A miniprotein binder for a SnoaL-like domain-containing protein

The starting design is a 76-residue minibinder that lays its first two helices against a SnoaL-like domain-containing protein. Helix 1 runs along the target's strands, while helix 2 covers a largely nonpolar patch between those strands and a helix near the target's N-terminus. All structures here are modelled, and every effect on binding is a computed judgement of the interface rather than a measurement.

Target sequence: MTMTMPGPIAKYFAADRTGGEAFADCFAETAIVRDEGQVHEGRAAILRWKSGASAKYSYTSEPFAIEQDGEKTIVLSHLTGNFPGSPIDLRYAFTLEGDRIARLEIGS

Starting binder: EVDVEEEIARAERSVRRGRRYMRRQGRERELRRSFRYFFATLVEGFPDDMTLDGRRVSRRTARAEIARAVRELLAQ

Computed backbone of the complex, before any changes:
Amino acid sequence: MTMTMPGPIAKYFAADRTGGEAFADCFAETAIVRDEGQVHEGRAAILRWKSGASAKYSYTSEPFAIEQDGEKTIVLSHLTGNFPGSPIDLRYAFTLEGDRIARLEIGS
Amino acid sequence: EVDVEEEIARAERSVRRGRRYMRRQGRERELRRSFRYFFATLVEGFPDDMTLDGRRVSRRTARAEIARAVRELLAQ
Repeated sequence: MTMTMPGPIAKYFAADRTGGEAFADCFAETAIVRDEGQVHEGRAAILRWKSGASAKYSYTSEPFAIEQDGEKTIVLSHLTGNFPGSPIDLRYAFTLEGDRIARLEIGS
Repeated sequence: EVDVEEEIARAERSVRRGRRYMRRQGRERELRRSFRYFFATLVEGFPDDMTLDGRRVSRRTARAEIARAVRELLAQ
């Protein structure tokens, strides 16, 4: 049975497409993002991580599967863009705290 | 600024890809409810500047159009 998509996760993908300050709003103040072997702690670092990726690459993210794995919500998304290895399917593992994202781990 | 027609096209690609993925897993029936709800929620994160057919539309209108398109695709 597929679980209902939590609001902050949907907000993440909406803000990822539009960018800007709204992106940080879906994260808890002390949230962490782990991506490409690096860890980004707090909203400011997470926004810098997103801004850096957006400055370097133009890409779209199209989620296509949503699954629950214990306390984590897993979203599979198809990314297409001008980054090396495009197109690729990425696995987003979200851990929530209330109505905010507490942890996000991105892998393939 | 968000183009509603572009978002509908992206939602359609997501649904088609998700259907293929879930079919390979033998779980296609689980797709409909989660994606309908996901895309209906997605627009709440968009800015107020949304367009359809080159004209500005309310977020409410954009939500309705995206939800309608996703619902129709999932019913196929």

On binder helix 1, Glu7 forms a salt bridge with target Arg17, although binder Arg10 brings a like charge close by. Binder Arg17 and Tyr21 lie against target Phe64. On helix 2, binder Phe38 nestles among target Met5, Ala10, Phe13, Pro63 and Ile66. Each mutant is made from the running best binder, initially this design, and compared with it.

The first mutant changes glutamate 7 to alanine, arginine 10 to glutamate, glycine 18 to alanine and arginine 29 to lysine, and is predicted to bind far worse. No reliable pose emerges. Alanine cannot keep the salt bridge to target Arg17, which may contribute.

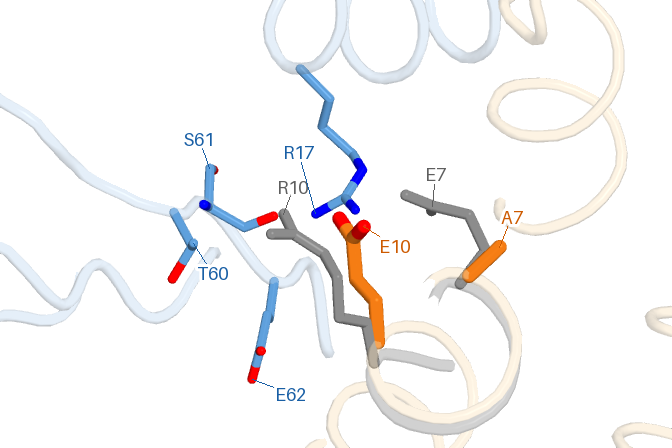
Arginine 10 to glutamate and glutamate 7 to alanine, overlaid on the earlier pose near target Arg17 and Glu62, with old side chains gray, new ones orange and target residues blue. In every panel, a dashed line is a polar contact in that particular model; a bond that most other predictions lack is treated as absent in the text.

With glutamate 7 to glutamine, alanine 11 to isoleucine, leucine 31 to phenylalanine and threonine 41 to alanine, the modelled interface deteriorates. Neutral glutamine gives up the salt bridge to target Arg17, and the smaller binder Ala41 only grazes target Ala10.

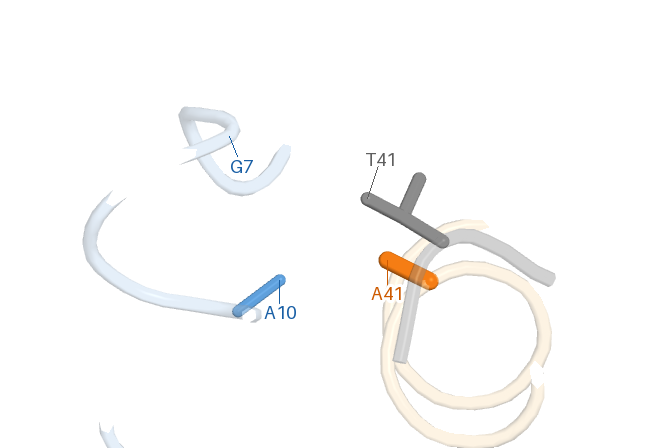
Threonine 41 to alanine beside target Gly7 and Ala10.

Combining glutamate 7 to alanine, arginine 10 to valine, arginine 17 to tyrosine and tyrosine 37 to aspartate greatly reduces predicted binding. The replaced side chains had touched target Arg17, Phe64, His78 and Thr4, but without a dependable pose the cause stays open.

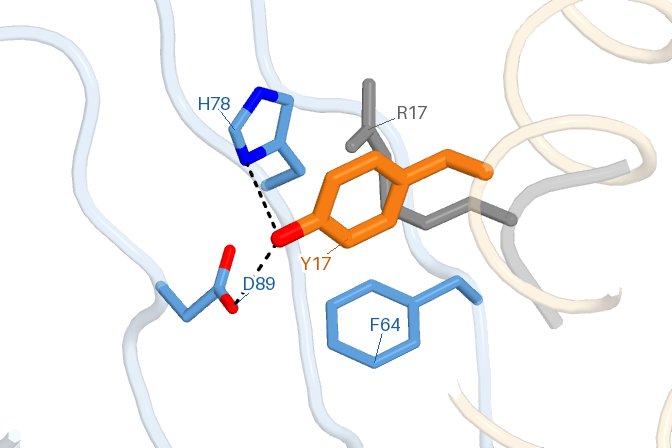
Binder arginine 17 to tyrosine near target Phe64 and His78.

A mutant carrying arginine 10 to proline, glycine 18 to asparagine, tyrosine 37 to asparagine and threonine 41 to serine scores far below the running best. Its placement is uncertain. Proline lacks a backbone hydrogen-bond donor and may distort helix 1.

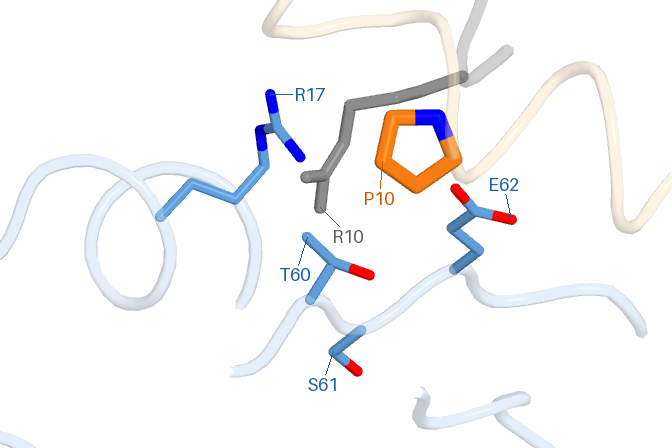
Arginine 10 to proline, overlaid on the earlier pose near target Arg17 and Ser61.

Changing arginine 10 to glycine, arginine 17 to valine, tyrosine 21 to proline and leucine 42 to phenylalanine is predicted to diminish binding sharply. The binder finds no convincing position. Glycine and proline both disfavor helices, and the tyrosine ring that covered target Phe64, Ala65 and Leu76 is gone.

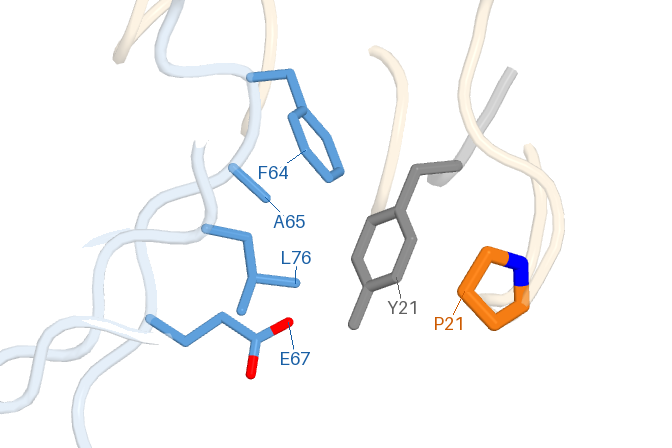
Tyrosine 21 to proline, overlaid on the earlier pose near target Phe64, Glu67 and Leu76.

Arginine 17 to aspartate with phenylalanine 38 to glutamate is predicted to bind far worse. No trustworthy pose results. The old arrangement would put a carboxylate in the nonpolar hollow that binder Phe38 filled, probably at a high cost in lost hydration.

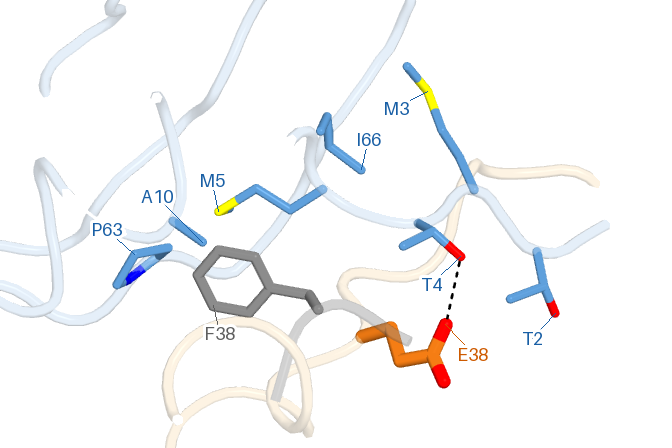
Phenylalanine 38 to glutamate near target Met5, Ala10, Pro63 and Ile66.

Tyrosine 21 to leucine with leucine 42 to valine greatly reduces predicted binding. Both smaller side chains merely brush the target, and binder Leu21 cannot reproduce the tyrosine's hydrogen bond to target Glu67. Hydrophobicity without sufficient reach appears inadequate.

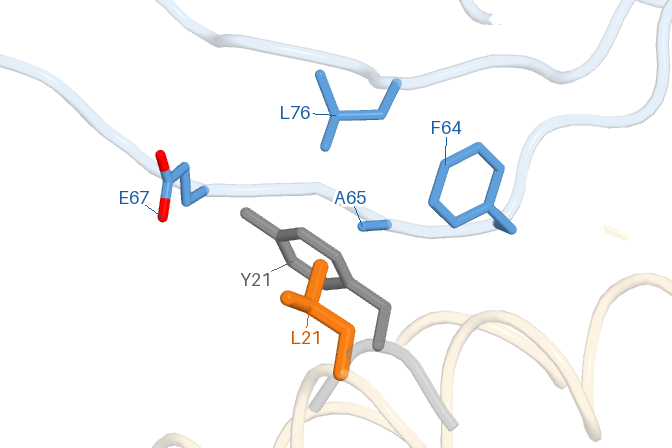
Tyrosine 21 to leucine beside target Phe64, Ala65, Glu67 and Leu76.

On changing glycine 18 to tryptophan and glycine 45 to methionine, the modelled interface deteriorates. The methionine reaches from a binder loop to target Met5, Phe13 and Pro63, but the pose shifts and binder Phe35 and Phe38 lose packing. The new contacts seem to come at the expense of established ones.

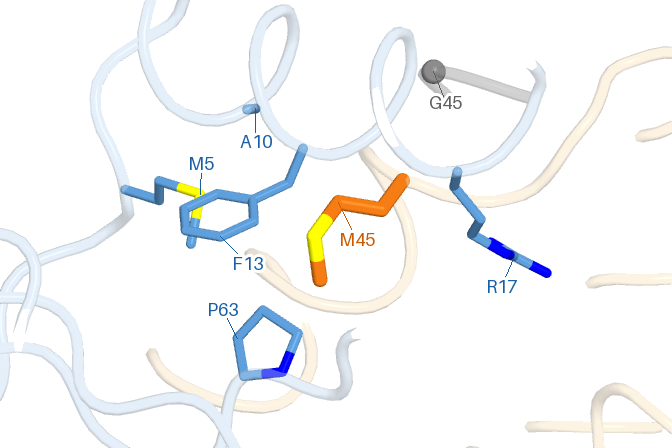
Glycine 45 to methionine near target Met5, Phe13 and Pro63, with the old binder overlaid on the new pose.

Together, glutamate 30 to asparagine, phenylalanine 38 to lysine, glycine 45 to aspartate and proline 47 to leucine score far below the running best. The complex is poorly defined. Like glutamate, lysine probably suits the nonpolar surroundings of binder position 38 badly, though neither is tested alone.

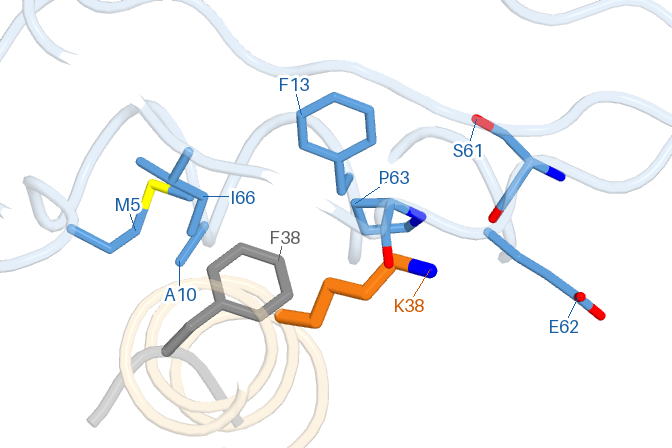
Phenylalanine 38 to lysine, overlaid on the earlier pose among target Met5, Phe13 and Ile66.

Methionine 22 to phenylalanine with threonine 41 to leucine is predicted to boost binding. On helix 1, binder Phe22 meets target Ala65, where methionine made no lasting contact. On helix 2, binder Leu41 rests on target Met5, whereas threonine lay against target Ala10. Binder Arg10 and Arg17 also gain salt bridges to target Glu62. Fuller nonpolar coverage plausibly helps, and both mutations enter the running best.

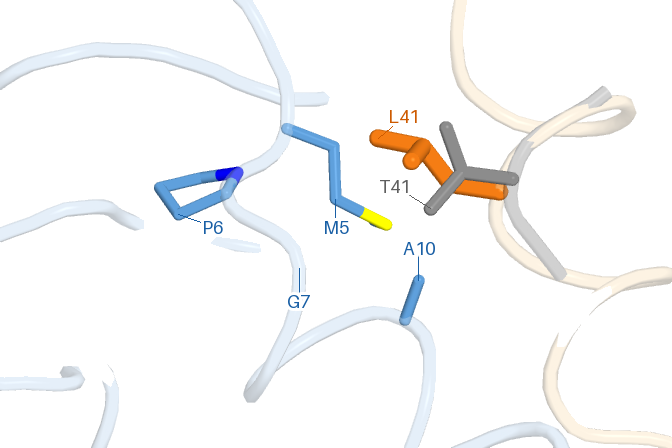
Threonine 41 to leucine beside target Met5 and Ala10.

With arginine 10 to valine, serine 34 to glutamine, glutamate 44 to glycine and glutamate 65 to histidine, the modelled interface improves. Binder Val10 still touches target Glu62, giving up a salt bridge but removing a positive charge beside target Arg17. Binder Gln34 trades a hydrogen bond to the backbone of target Ile66 for packing against target Met3, and binder Leu41 now reaches target Ile9. Binder Gly44 and His65 make little or no contact. Relieved repulsion may help, but the same valine appeared in an earlier losing combination, so it guarantees nothing. All four mutations are carried forward.

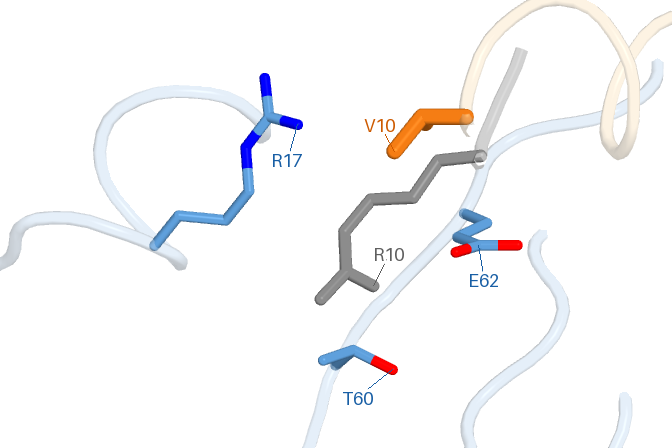
Arginine 10 to valine near target Arg17, Thr60 and Glu62.

Combining phenylalanine 22 to tyrosine, tyrosine 37 to alanine, glycine 45 to methionine and threonine 61 to glutamate reduces predicted binding. Binder Tyr22 gains a hydrogen bond to target Glu67 while binder Tyr21 loses its own. The alanine cannot reach target Thr4 or Met5, and new packing by the methionine apparently fails to compensate.

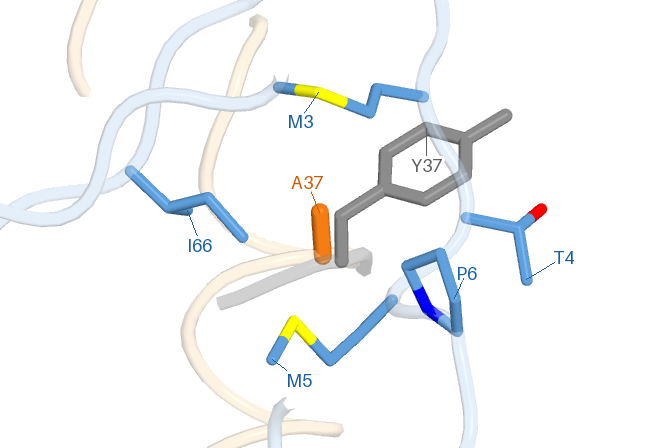
Tyrosine 37 to alanine beside target Met3, Thr4, Met5 and Ile66.

A mutant with alanine 40 to glutamine and glycine 45 to isoleucine is predicted to bind worse. Glutamine loses alanine's close fit against target Pro6. Isoleucine reaches target Ala10, Phe13 and Pro63, but binder Phe38 and Leu41 lose strand contacts, suggesting that bulk in this loop competes with helix 2.

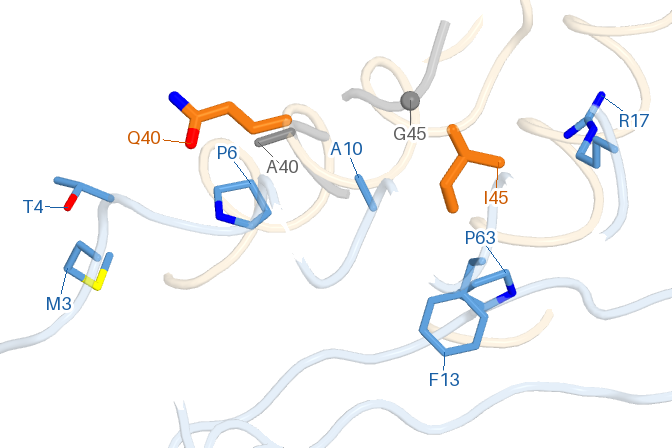
Glycine 45 to isoleucine and alanine 40 to glutamine near target Pro6, Ala10 and Phe13.

Aspartate 3 to serine with aspartate 49 to proline scores below the running best. Neither position engages the target before or after. Packing along helix 2 rearranges, but the contacts do not clearly explain the result.

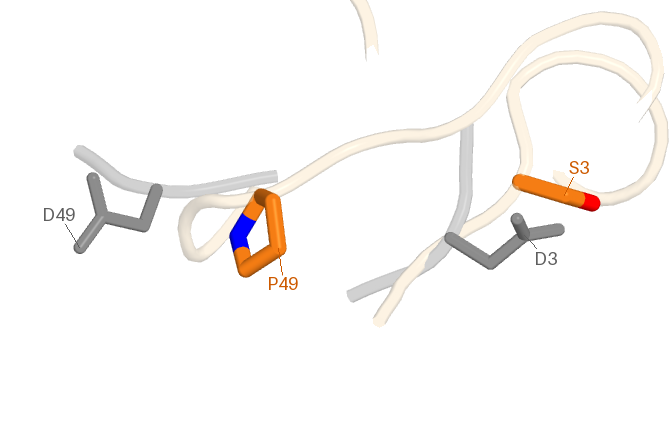
Aspartate 3 to serine and aspartate 49 to proline, with no target residue near enough to draw.

Changing valine 10 to arginine, phenylalanine 22 to methionine, leucine 41 to serine and glycine 44 to glutamate is predicted to diminish binding greatly. The pose shifts, the like charge returns beside target Arg17, and binder Met22 disengages. Small, polar serine cannot fill leucine's place among target Ile9, Ala10, Pro63, Ile66 and Val75, probably a substantial part of the loss.

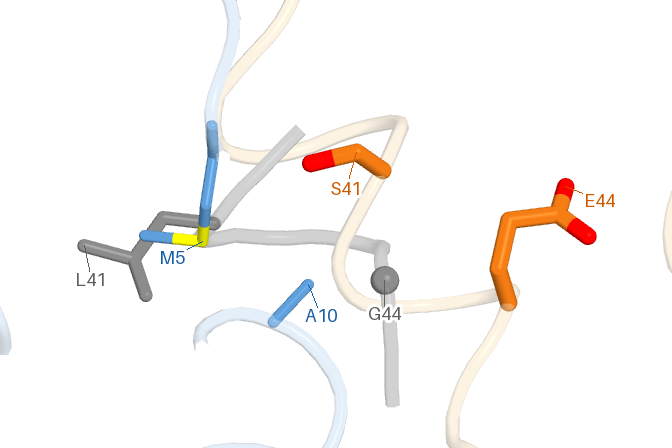
Leucine 41 to serine and glycine 44 to glutamate near target Met5 and Ala10, with the old binder overlaid on the new pose.

With arginine 17 to methionine, glycine 18 to asparagine, tyrosine 21 to isoleucine and leucine 42 to glutamate, predicted binding is severely reduced. No pose is credible. Methionine and isoleucine cannot supply the salt bridge to target Glu62 or the hydrogen bond to target Glu67, which may loosen helix 1.

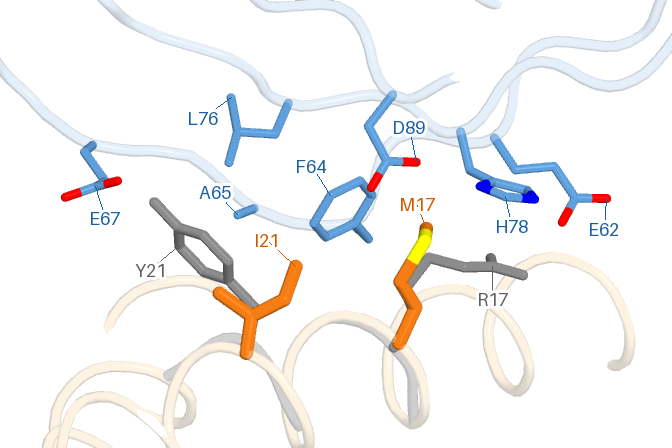
Tyrosine 21 to isoleucine and arginine 17 to methionine, overlaid on the earlier pose near target Glu62, Phe64 and Glu67.

Glutamate 7 to arginine with tyrosine 37 to isoleucine scores far below the running best. Isoleucine keeps the tyrosine's packing partners, whereas arginine abolishes the salt bridge to target Arg17. The charge reversal is the more obvious suspect, although losing the ring may also matter.

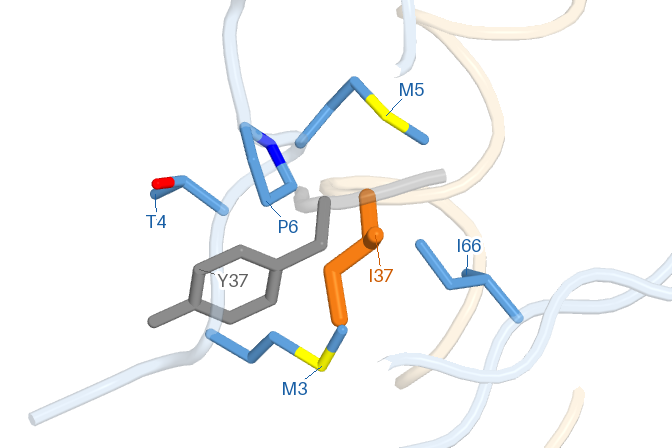
Tyrosine 37 to isoleucine beside target Met3, Thr4, Met5 and Ile66.

The best design overall carries Val10, Phe22, Gln34, Leu41, Gly44 and His65. Its interface is modelled with confidence, and it is predicted to bind far better than the start.

Final binder: EVDVEEEIAVAERSVRRGRRYFRRQGRERELRRQFRYFFALLVGGFPDDMTLDGRRVSRRTARAHIARAVRELLAQ

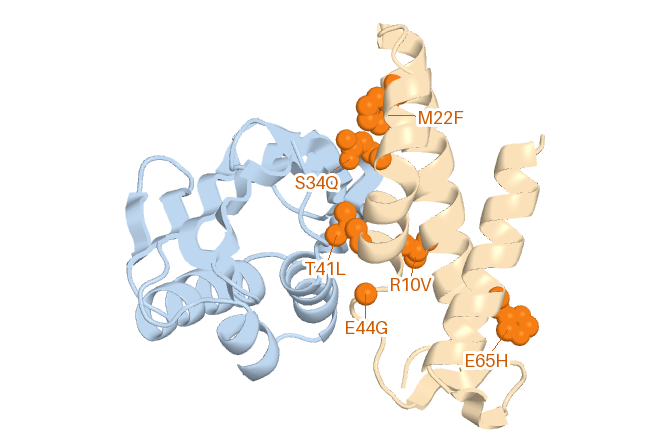
The final complex, with the target pale blue, the binder pale orange and side chains that differ from the start as orange spheres.

The predictions favor a hydrophobic core flanked by complementary charges, though individual preferences remain inferences because the mutations come in groups. On binder helix 2, they favor Phe38 and Leu41 against the nonpolar patch around target Ile66, Tyr37 along the target's N-terminal segment, and a small Ala40 against target Pro6. On helix 1, aromatic Tyr21 and Phe22 cover the target's strands, with the tyrosine hydrogen-bonded to target Glu67. The favored charge pairs join binder Glu7 to target Arg17, binder Arg13 and Arg17 to target Glu62, and binder Arg27 to target Glu67, with a neutral valine at binder position 10. Binders score worse when they include a charge at position 38, proline in helix 1, a small residue at 41, a replacement for Gly45, or the loss of Glu7, Tyr21 or Tyr37.